# Nanobody substitutions against a TipAS antibiotic-recognition domain

The nanobody covered a largely helical surface, rich in aromatic and aliphatic side chains, on a TipAS antibiotic-recognition domain-containing protein from Actinomycetes. Nothing here was measured; all structures and outcomes were computed.

Target sequence: MTDARAGVRPGSAAANELAERHRASVGAYFDCAHSMQVCLGRPFVTDPGYRAFYDGVAPGLAVWLRDVVDANARAHGVDPEAAVWE

Starting nanobody, numbered sequentially along the chain: QVQLVESGGGPVEAGGSLRLSCAASGRTFSGQHLAWFRQAPGKEREFLSVLLWNLNKTSIADSVKGRFTMSRDPAKITVYLQMNGLKPEDTAVYYCAAIILFFVSEDGFSLPYSDWGQGTQVTVSS

Computed backbone of the complex, before any changes:
């Protein structure tokens, strides 16, 4: 598998589009607000199991996923540092 | 790969209650969430509830909200579906699923992925 992060930087239009597709897909289970997606992303940097799992797929993938989610939330008016599950 | 074993199904009279269990074993990590679905004869599989393991948050489908609740055993990878006020239309095979919300596929971007148990039959008589 090619590293999907090549040329797709957090905060770019392409990255934001990917984050929005992910939110829509999570909609199969619950309405996933931007603040909720931020909460789902926090374990990528706070949970060693997440870090190990995703960085095992590709180096730096865990942090990249968190950064993509947080940047997209900022683009939609949500401060990732203040986001709560709602 | 996670193995999922559902139990607790069976016949029950309308108005009654059942508690389903799903035990997960094999490779697990805190980003694998557990969910309940059901499938009635001739219908599409219906989402019922999910427990987001690392957040300990639950989402319940509107169709069963107020009657079904989901909980977990924090000592093991086991979740429960408490079903109260059962109706004949709740008759279905009930499935446990393991969900990774950020599943990274061969195509590069993460999308949710589900893996399924074999199911347990619930039959509600009137």
């Amino acid at each position: 598998m090619t590293d999907a992060r090549a040329g797709v930087r957090p905060g770019s239009a392409a990255a934001n589009e990917l984050a929005e597709r992910h939110r829509a897909s999570v909609g199969a289970y619950f309405d996933c607000a931007h603040s909720m997606q931020v909460c789902l992303g926090r374990p990528f940097v706070t949970d060693p199991g997440y870090r190990a799992f995703y960085d095992g797929v590709a180096p730096g993938l865990a942090v990249w996923l968190r950064d993509v989610v947080d940047a997209n939330a900022r683009a939609h008016g949500v401060d990732p540092e203040a986001a709560v599950w709602e | 790969q996670v193995q999922l074993v559902e139990s607790g199904g069976g016949p029950v009279e309308a108005g009654g209650s059942l508690r389903l269990s799903c035990a997960a074993s094999g490779r697990t990590f805190s980003g694998q969430h557990l969910a309940w679905f059901r499938q009635a004869p001739g219908k599409e599989r219906e989402f019922l509830s999910v427990l987001l393991w690392n957040l300990n948050k639950t989402s319940i489908a509107d169709s069963v909200k107020g009657r079904f609740t989901m909980s977990r055993d924090p000592a093991k990878i086991t979740v429960y579906l408490q079903m109260n006020g059962l109706k004949p239309e709740d008759t279905a095979v009930y499935y446990c699923a393991a969900i990774i919300l950020f599943f990274v596929s061969e195509d590069g971007f993460s999308l949710p992925y589900s893996d399924w148990g074999q199911g347990t039959q619930v039959t509600v008589s009137s």

At the start, the binder's CDR1 lay against target Y50, F53 and Y54, while CDR2 covered the target loop residues F30 and W85. CDR3 reached across the helices bearing target H22, L40 and W64, and the framework touched target Y29. Each design was made from, and compared with, the best one so far, called the parent.

## 1. L101→F/F102→Y

In CDR3, L101 had touched target Y29 and L40, and F102 had sat among target H22, L40, F44, Y54 and V69. The design underperformed the parent in silico. The pose shifted, with F101 against target V26, Y29 and F30, and Y102 against only F53 and Y54. Leaving that hydrophobic pocket probably hurt, though the two substitutions' effects were not separated.

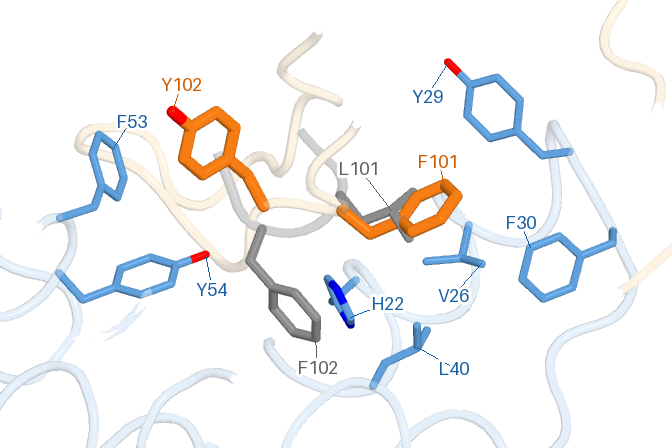
L101→F/F102→Y near target H22, Y29, L40 and Y54, with old side chains gray, new ones orange and target residues blue. Only one of the repeated predictions is pictured each time, with dashes for its possible hydrogen bonds; some don't hold up in repeat predictions, and the text doesn't count them.

## 2. N54→A

N54 in CDR2 had rested on target Y50 and hydrogen-bonded to it. With alanine, the nanobody underperformed in silico. A54 touched target P43 and Y50 without the hydrogen bond, and binder F29 lost target Y54. Which change mattered was unclear.

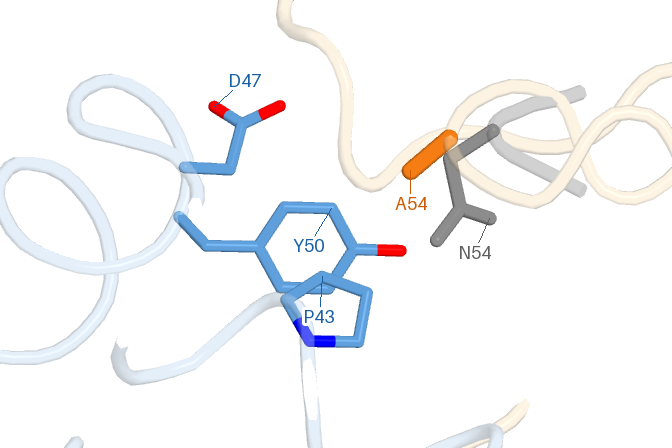
N54→A beside target P43, D47 and Y50.

## 3. N54→G/P112→G

Binder N54 had bonded to target Y50, and P112 in CDR3 had lain on target S25, V26 and Y29. This design outperformed the start in silico and became the parent. Neither glycine made a lasting contact, but binder L111 gained a backbone hydrogen bond to target S25 and contact with V26, while binder F109 reached target V68. Removing proline may have let CDR3 settle against the helices, although neither substitution was tested alone.

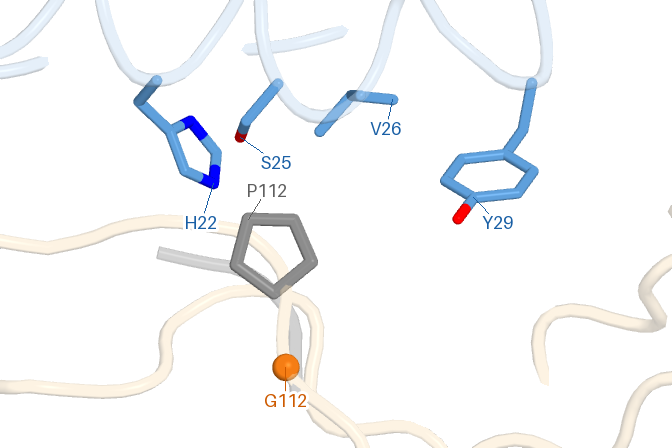
P112→G with target H22, S25, V26 and Y29.

## 4. F102→K

Binder F102 had filled the pocket of target H22, L40, F44, Y54 and V69. Lysine underperformed by a wide margin in silico. No reliable pose emerged, plausibly because burying a charge in this mostly nonpolar site is costly.

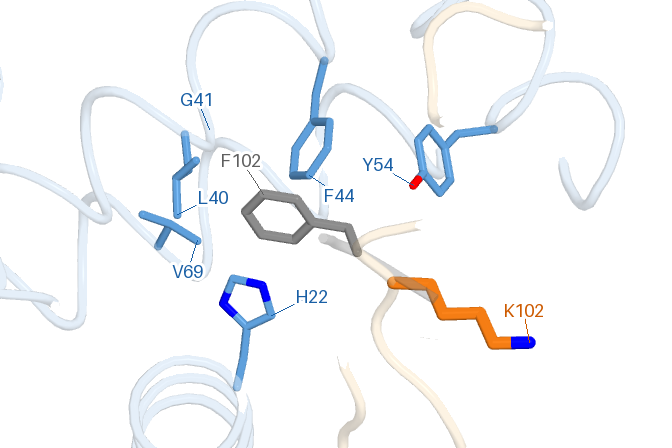
F102→K with target H22, L40, F44, Y54 and V69.

## 5. F109→V

F109 in CDR3 had spanned target L18, A19, H22, W64, L65 and V68. In silico, the valine design underperformed the parent. V109 kept only target H22, and binder L111 and Y113 lost their hydrogen bonds to target S25 and Y29. Valine was probably too short to bridge the two helices.

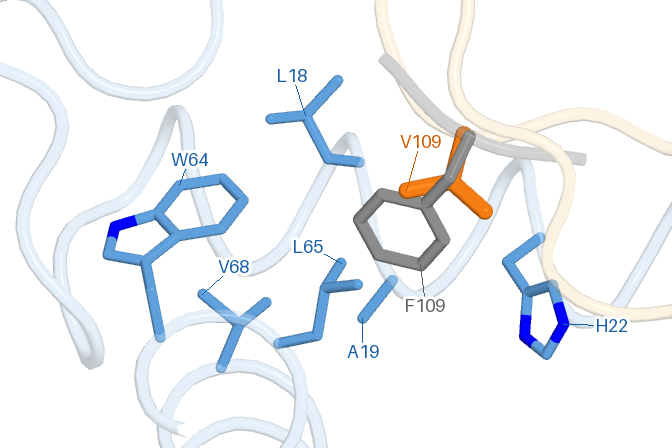
F109→V among target L18, H22, W64 and V68.

## 6. F109→Y

The ring of binder F109 had nestled between the helices carrying target L18 and W64. Tyrosine underperformed heavily in silico. It only grazed target A4, R5 and L61 in a shifted pose, and binder F102 lost target L40 and Y54. The site apparently could not accommodate the added hydroxyl.

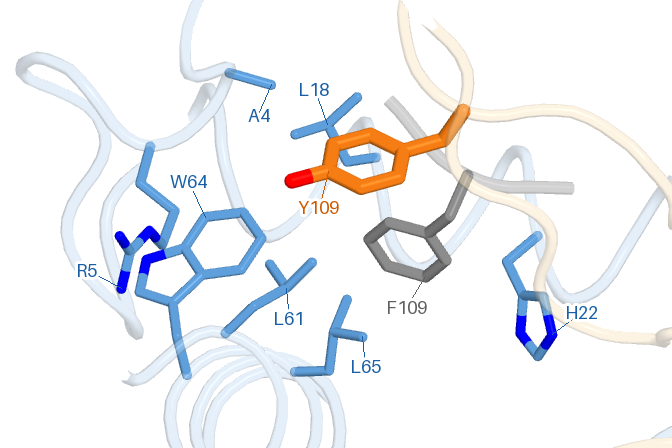
F109→Y with target A4, R5, L18, L61 and W64.

## 7. F29→M/L55→N

F29 in CDR1 had leaned on target F53 and Y54, and L55 in CDR2 on target W85. Together, the substitutions greatly underperformed in silico. M29 found no stable partner, while N55 touched target P43 and hydrogen-bonded to the backbone of target C39. The new bond probably could not replace packing against aromatic rings, but either substitution could have been responsible.

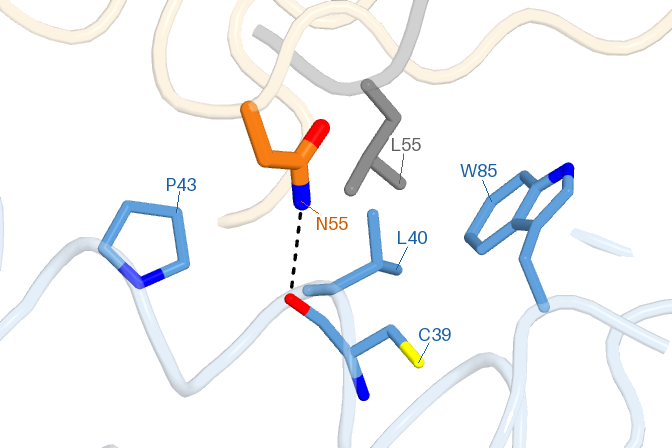
L55→N near target C39, P43 and W85.

## 8. F102→Y

Binder F102 had occupied its pocket with a backbone hydrogen bond to target Y54. On its own, tyrosine underperformed sharply in silico. It kept that bond and its contacts with target H22, L40, F44 and V69, and added a bond to the backbone of target Q37, but no longer packed against Y54. Burying the hydroxyl may have cost more than its hydrogen bond returned.

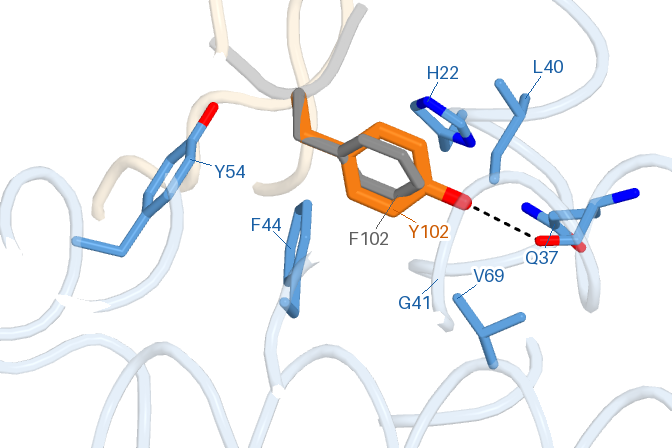
F102→Y among target Q37, L40, F44 and Y54.

## 9. I100→M

I100 in CDR3 had only brushed target Y54. The design underperformed the parent by a large margin in silico. M100 reached target F53, while binder V104 lost target Y54. Branched isoleucine may have supported the loop's shape, but the contacts did not explain so large a drop.

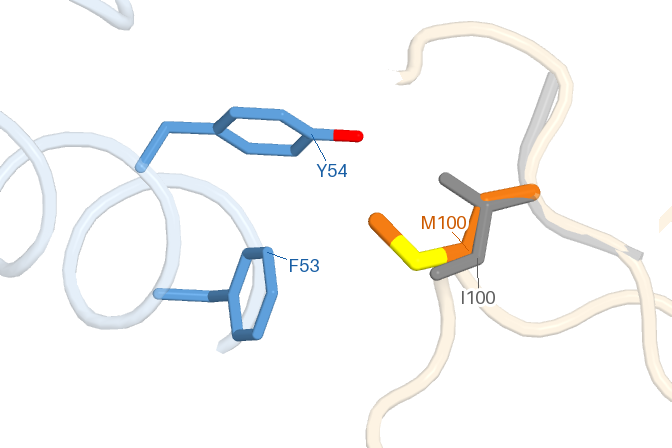
I100→M beside target F53 and Y54.

## 10. V104→G

V104 in CDR3 had pressed against target Y54 and L61. In silico, glycine underperformed severely. It held no contact, the pose moved, and binder F29 and S30 lost target F53, Y54 and D47. The valine side chain probably helped seat this edge of the interface.

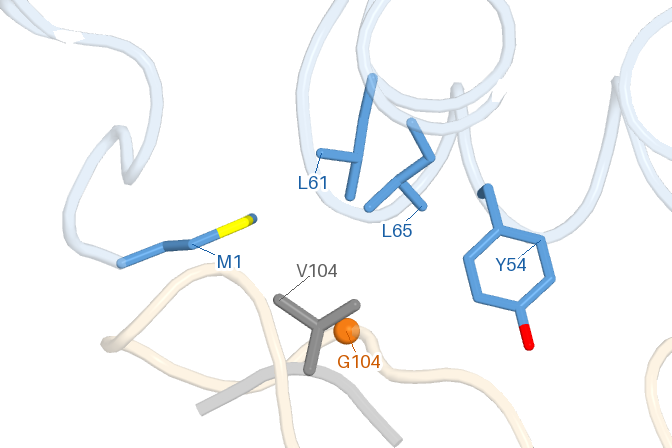
V104→G with target Y54, L61 and L65.

## 11. L52→F

L52 in CDR2 had touched target W85. The substitution underperformed the parent greatly in silico. F52 added target F30 and L40, but binder V50 lost target F30, and binder F29 and V104 both lost target Y54. The larger ring may have made its contacts at the expense of the wider fit.

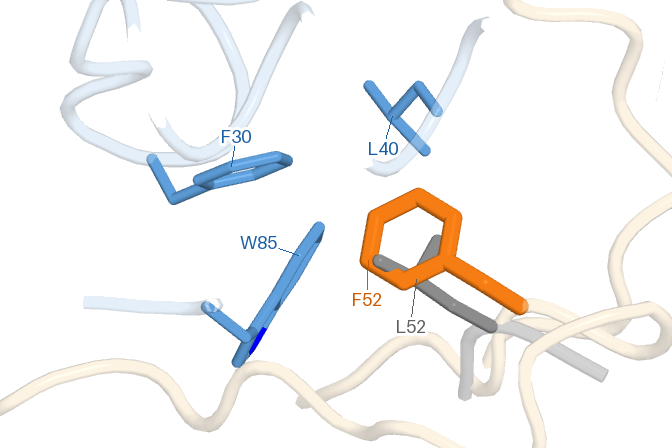
L52→F near target F30, L40 and W85.

## 12. F29→V

Binder F29 had covered target F53 and Y54. Valine underperformed in silico. It retained only target F53, and the hydrogen bond from binder S30 to target D47 disappeared. As the methionine design also suggested, this patch seemed to favor a broad ring.

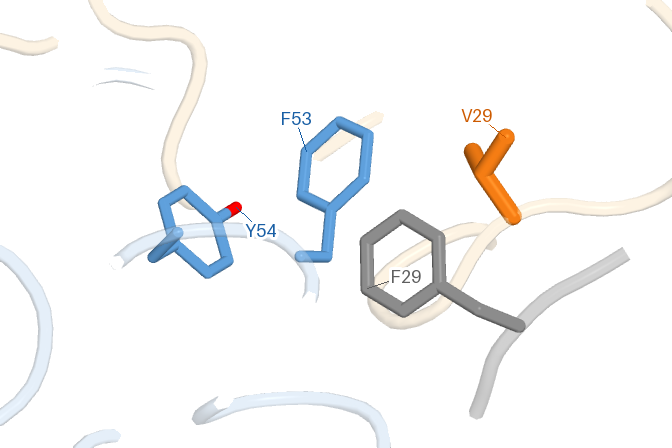
F29→V beside target F53 and Y54.

## 13. I100→M/G108→E

In CDR3, I100 and G108 had made glancing contact with target Y54 and L18, respectively. The pair underperformed badly in silico. M100 lay on target F53 and Y54, E108 had no lasting partner, and binder F109 lost target A19 and H22. Methionine alone had already been very costly, so glutamate's share remained uncertain.

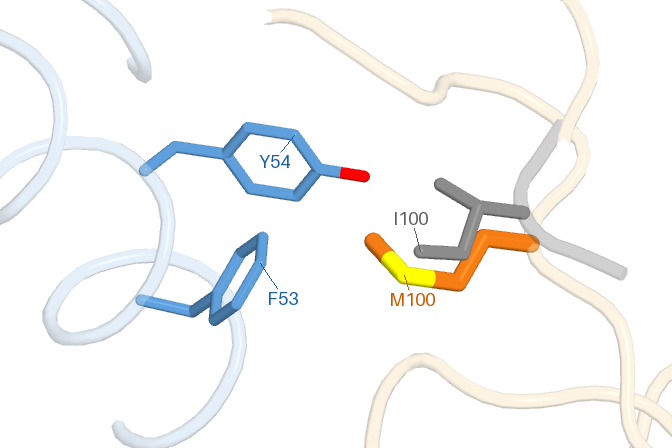
I100→M with target F53 and Y54.

## 14. S30→W/S59→R

S30 in CDR1 had hydrogen-bonded to target D47 and touched Y50, while S59 in CDR2 had met target F30. In silico, this design underperformed by a wide margin and could not be placed reliably. One or both serine sites may have lacked room for a large side chain.

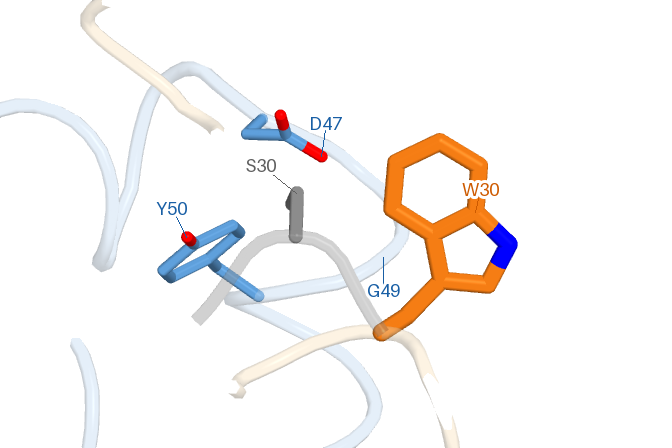
S30→W near target D47, G49 and Y50.

## 15. F102→Y/L111→Y

Binder F102 had filled its pocket, and L111 in CDR3 had lain along target S25, V26 and Y29. The double tyrosine design underperformed heavily in silico. In a displaced pose, Y102 merely skimmed target Y54 and Y111 held no contact. F102→Y alone had caused a large drop without moving the binder, so L111→Y may have contributed to the displacement.

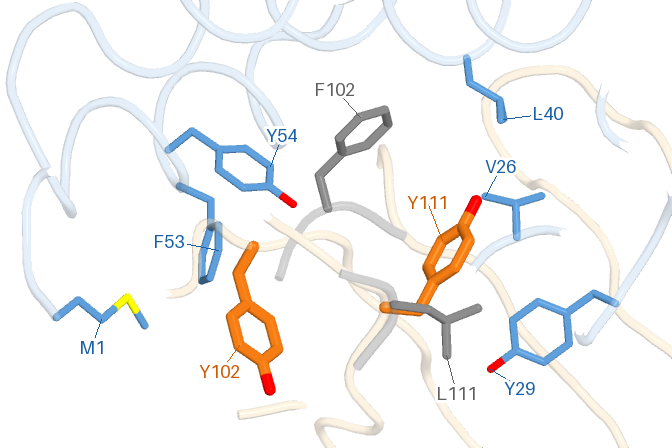
F102→Y/L111→Y with target V26, Y29, L40 and Y54, the old binder overlaid on the new pose.

## 16. V104→G/F109→N

Binder V104 had touched target Y54 and L61, and F109 had occupied the site around target L18 and W64. The combination underperformed severely in silico. The binder moved, leaving G104 brushing target M1 and N109 without a steady partner. V104→G was very costly by itself, and polar asparagine was probably a poor match for the nonpolar site.

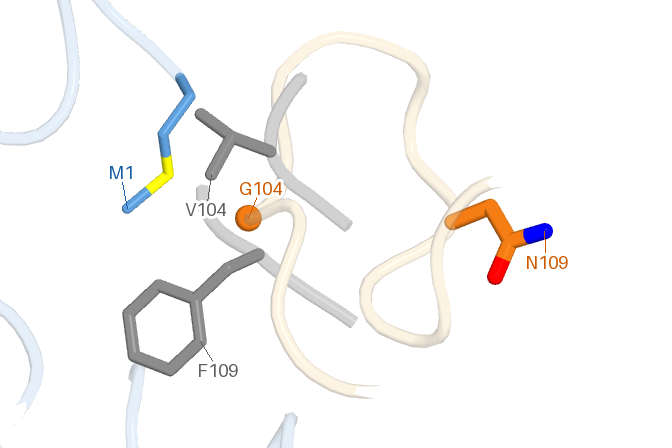
V104→G/F109→N with target M1, the old binder overlaid on the new pose.

## 17. K57→W

K57 in CDR2 had rested on target W85. Tryptophan outperformed the parent in silico and was carried forward. W57 touched both target F30 and W85; binder V50 lost target F30, and binder F29 gained target G49. The broad indole probably covered the two aromatic loop residues better than a flexible, charged lysine.

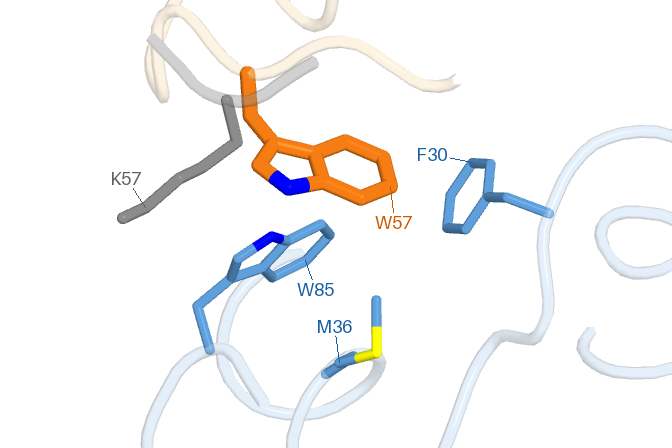
K57→W with target F30, M36 and W85.

## 18. L52→E/L101→V

Binder L52 had touched target F30 and W85, while L101 had touched target L40 and made a backbone hydrogen bond to H22. The design greatly underperformed its parent in silico and gave no dependable pose. A charge beside the aromatic rings, or a shorter, β-branched residue in CDR3, could each have been responsible.

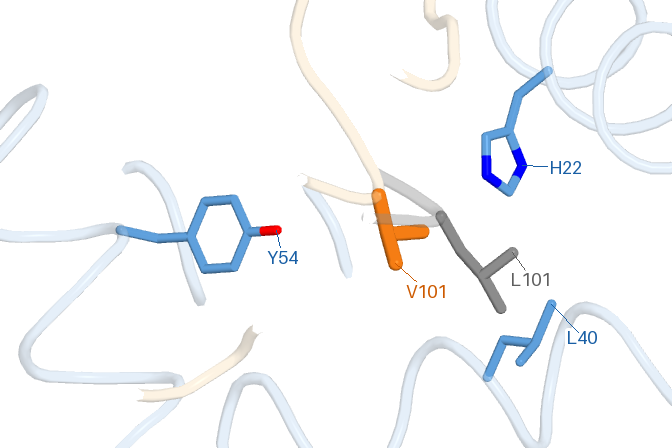
L101→V near target H22, L40 and Y54.

## The final design

Design 17 was the best overall. It carried N54→G/K57→W/P112→G, far outperformed the start in silico, and had a confidently predicted interface.

Final sequence: QVQLVESGGGPVEAGGSLRLSCAASGRTFSGQHLAWFRQAPGKEREFLSVLLWGLNWTSIADSVKGRFTMSRDPAKITVYLQMNGLKPEDTAVYYCAAIILFFVSEDGFSLGYSDWGQGTQVTVSS

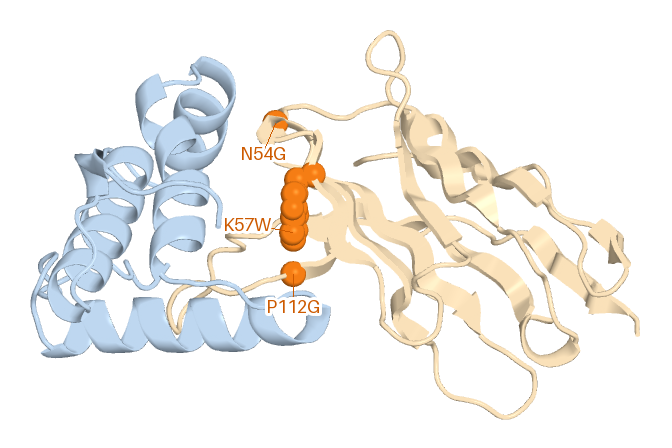
The final complex, with the target pale blue, the binder pale orange and side chains that differ from the start as orange spheres.

## What this target wants from a binder

The predictions favored a hydrophobic CDR3 built around two phenylalanines: F102 in the pocket of target L40, F44, Y54 and V69, and F109 between the helices bearing target L18 and W64. Binder V104 and F29 supplied an aliphatic side chain and a ring against target Y54, and isoleucine was preferred to methionine at binder position 100.

In CDR2, the predictions favored leucine at 52 and tryptophan at 57 against target F30 and W85. Glycines at binder positions 54 and 112 were favored as a pair, with binder L111 then lying along target S25, V26 and Y29.

The predictions disfavored polar or charged groups at binder positions 102 and 109, even a tyrosine hydroxyl, along with smaller side chains at 29, 104 or 109 and a bulky ring at 52. Extra contacts at one position often came with losses elsewhere, and were not enough on their own to improve a design.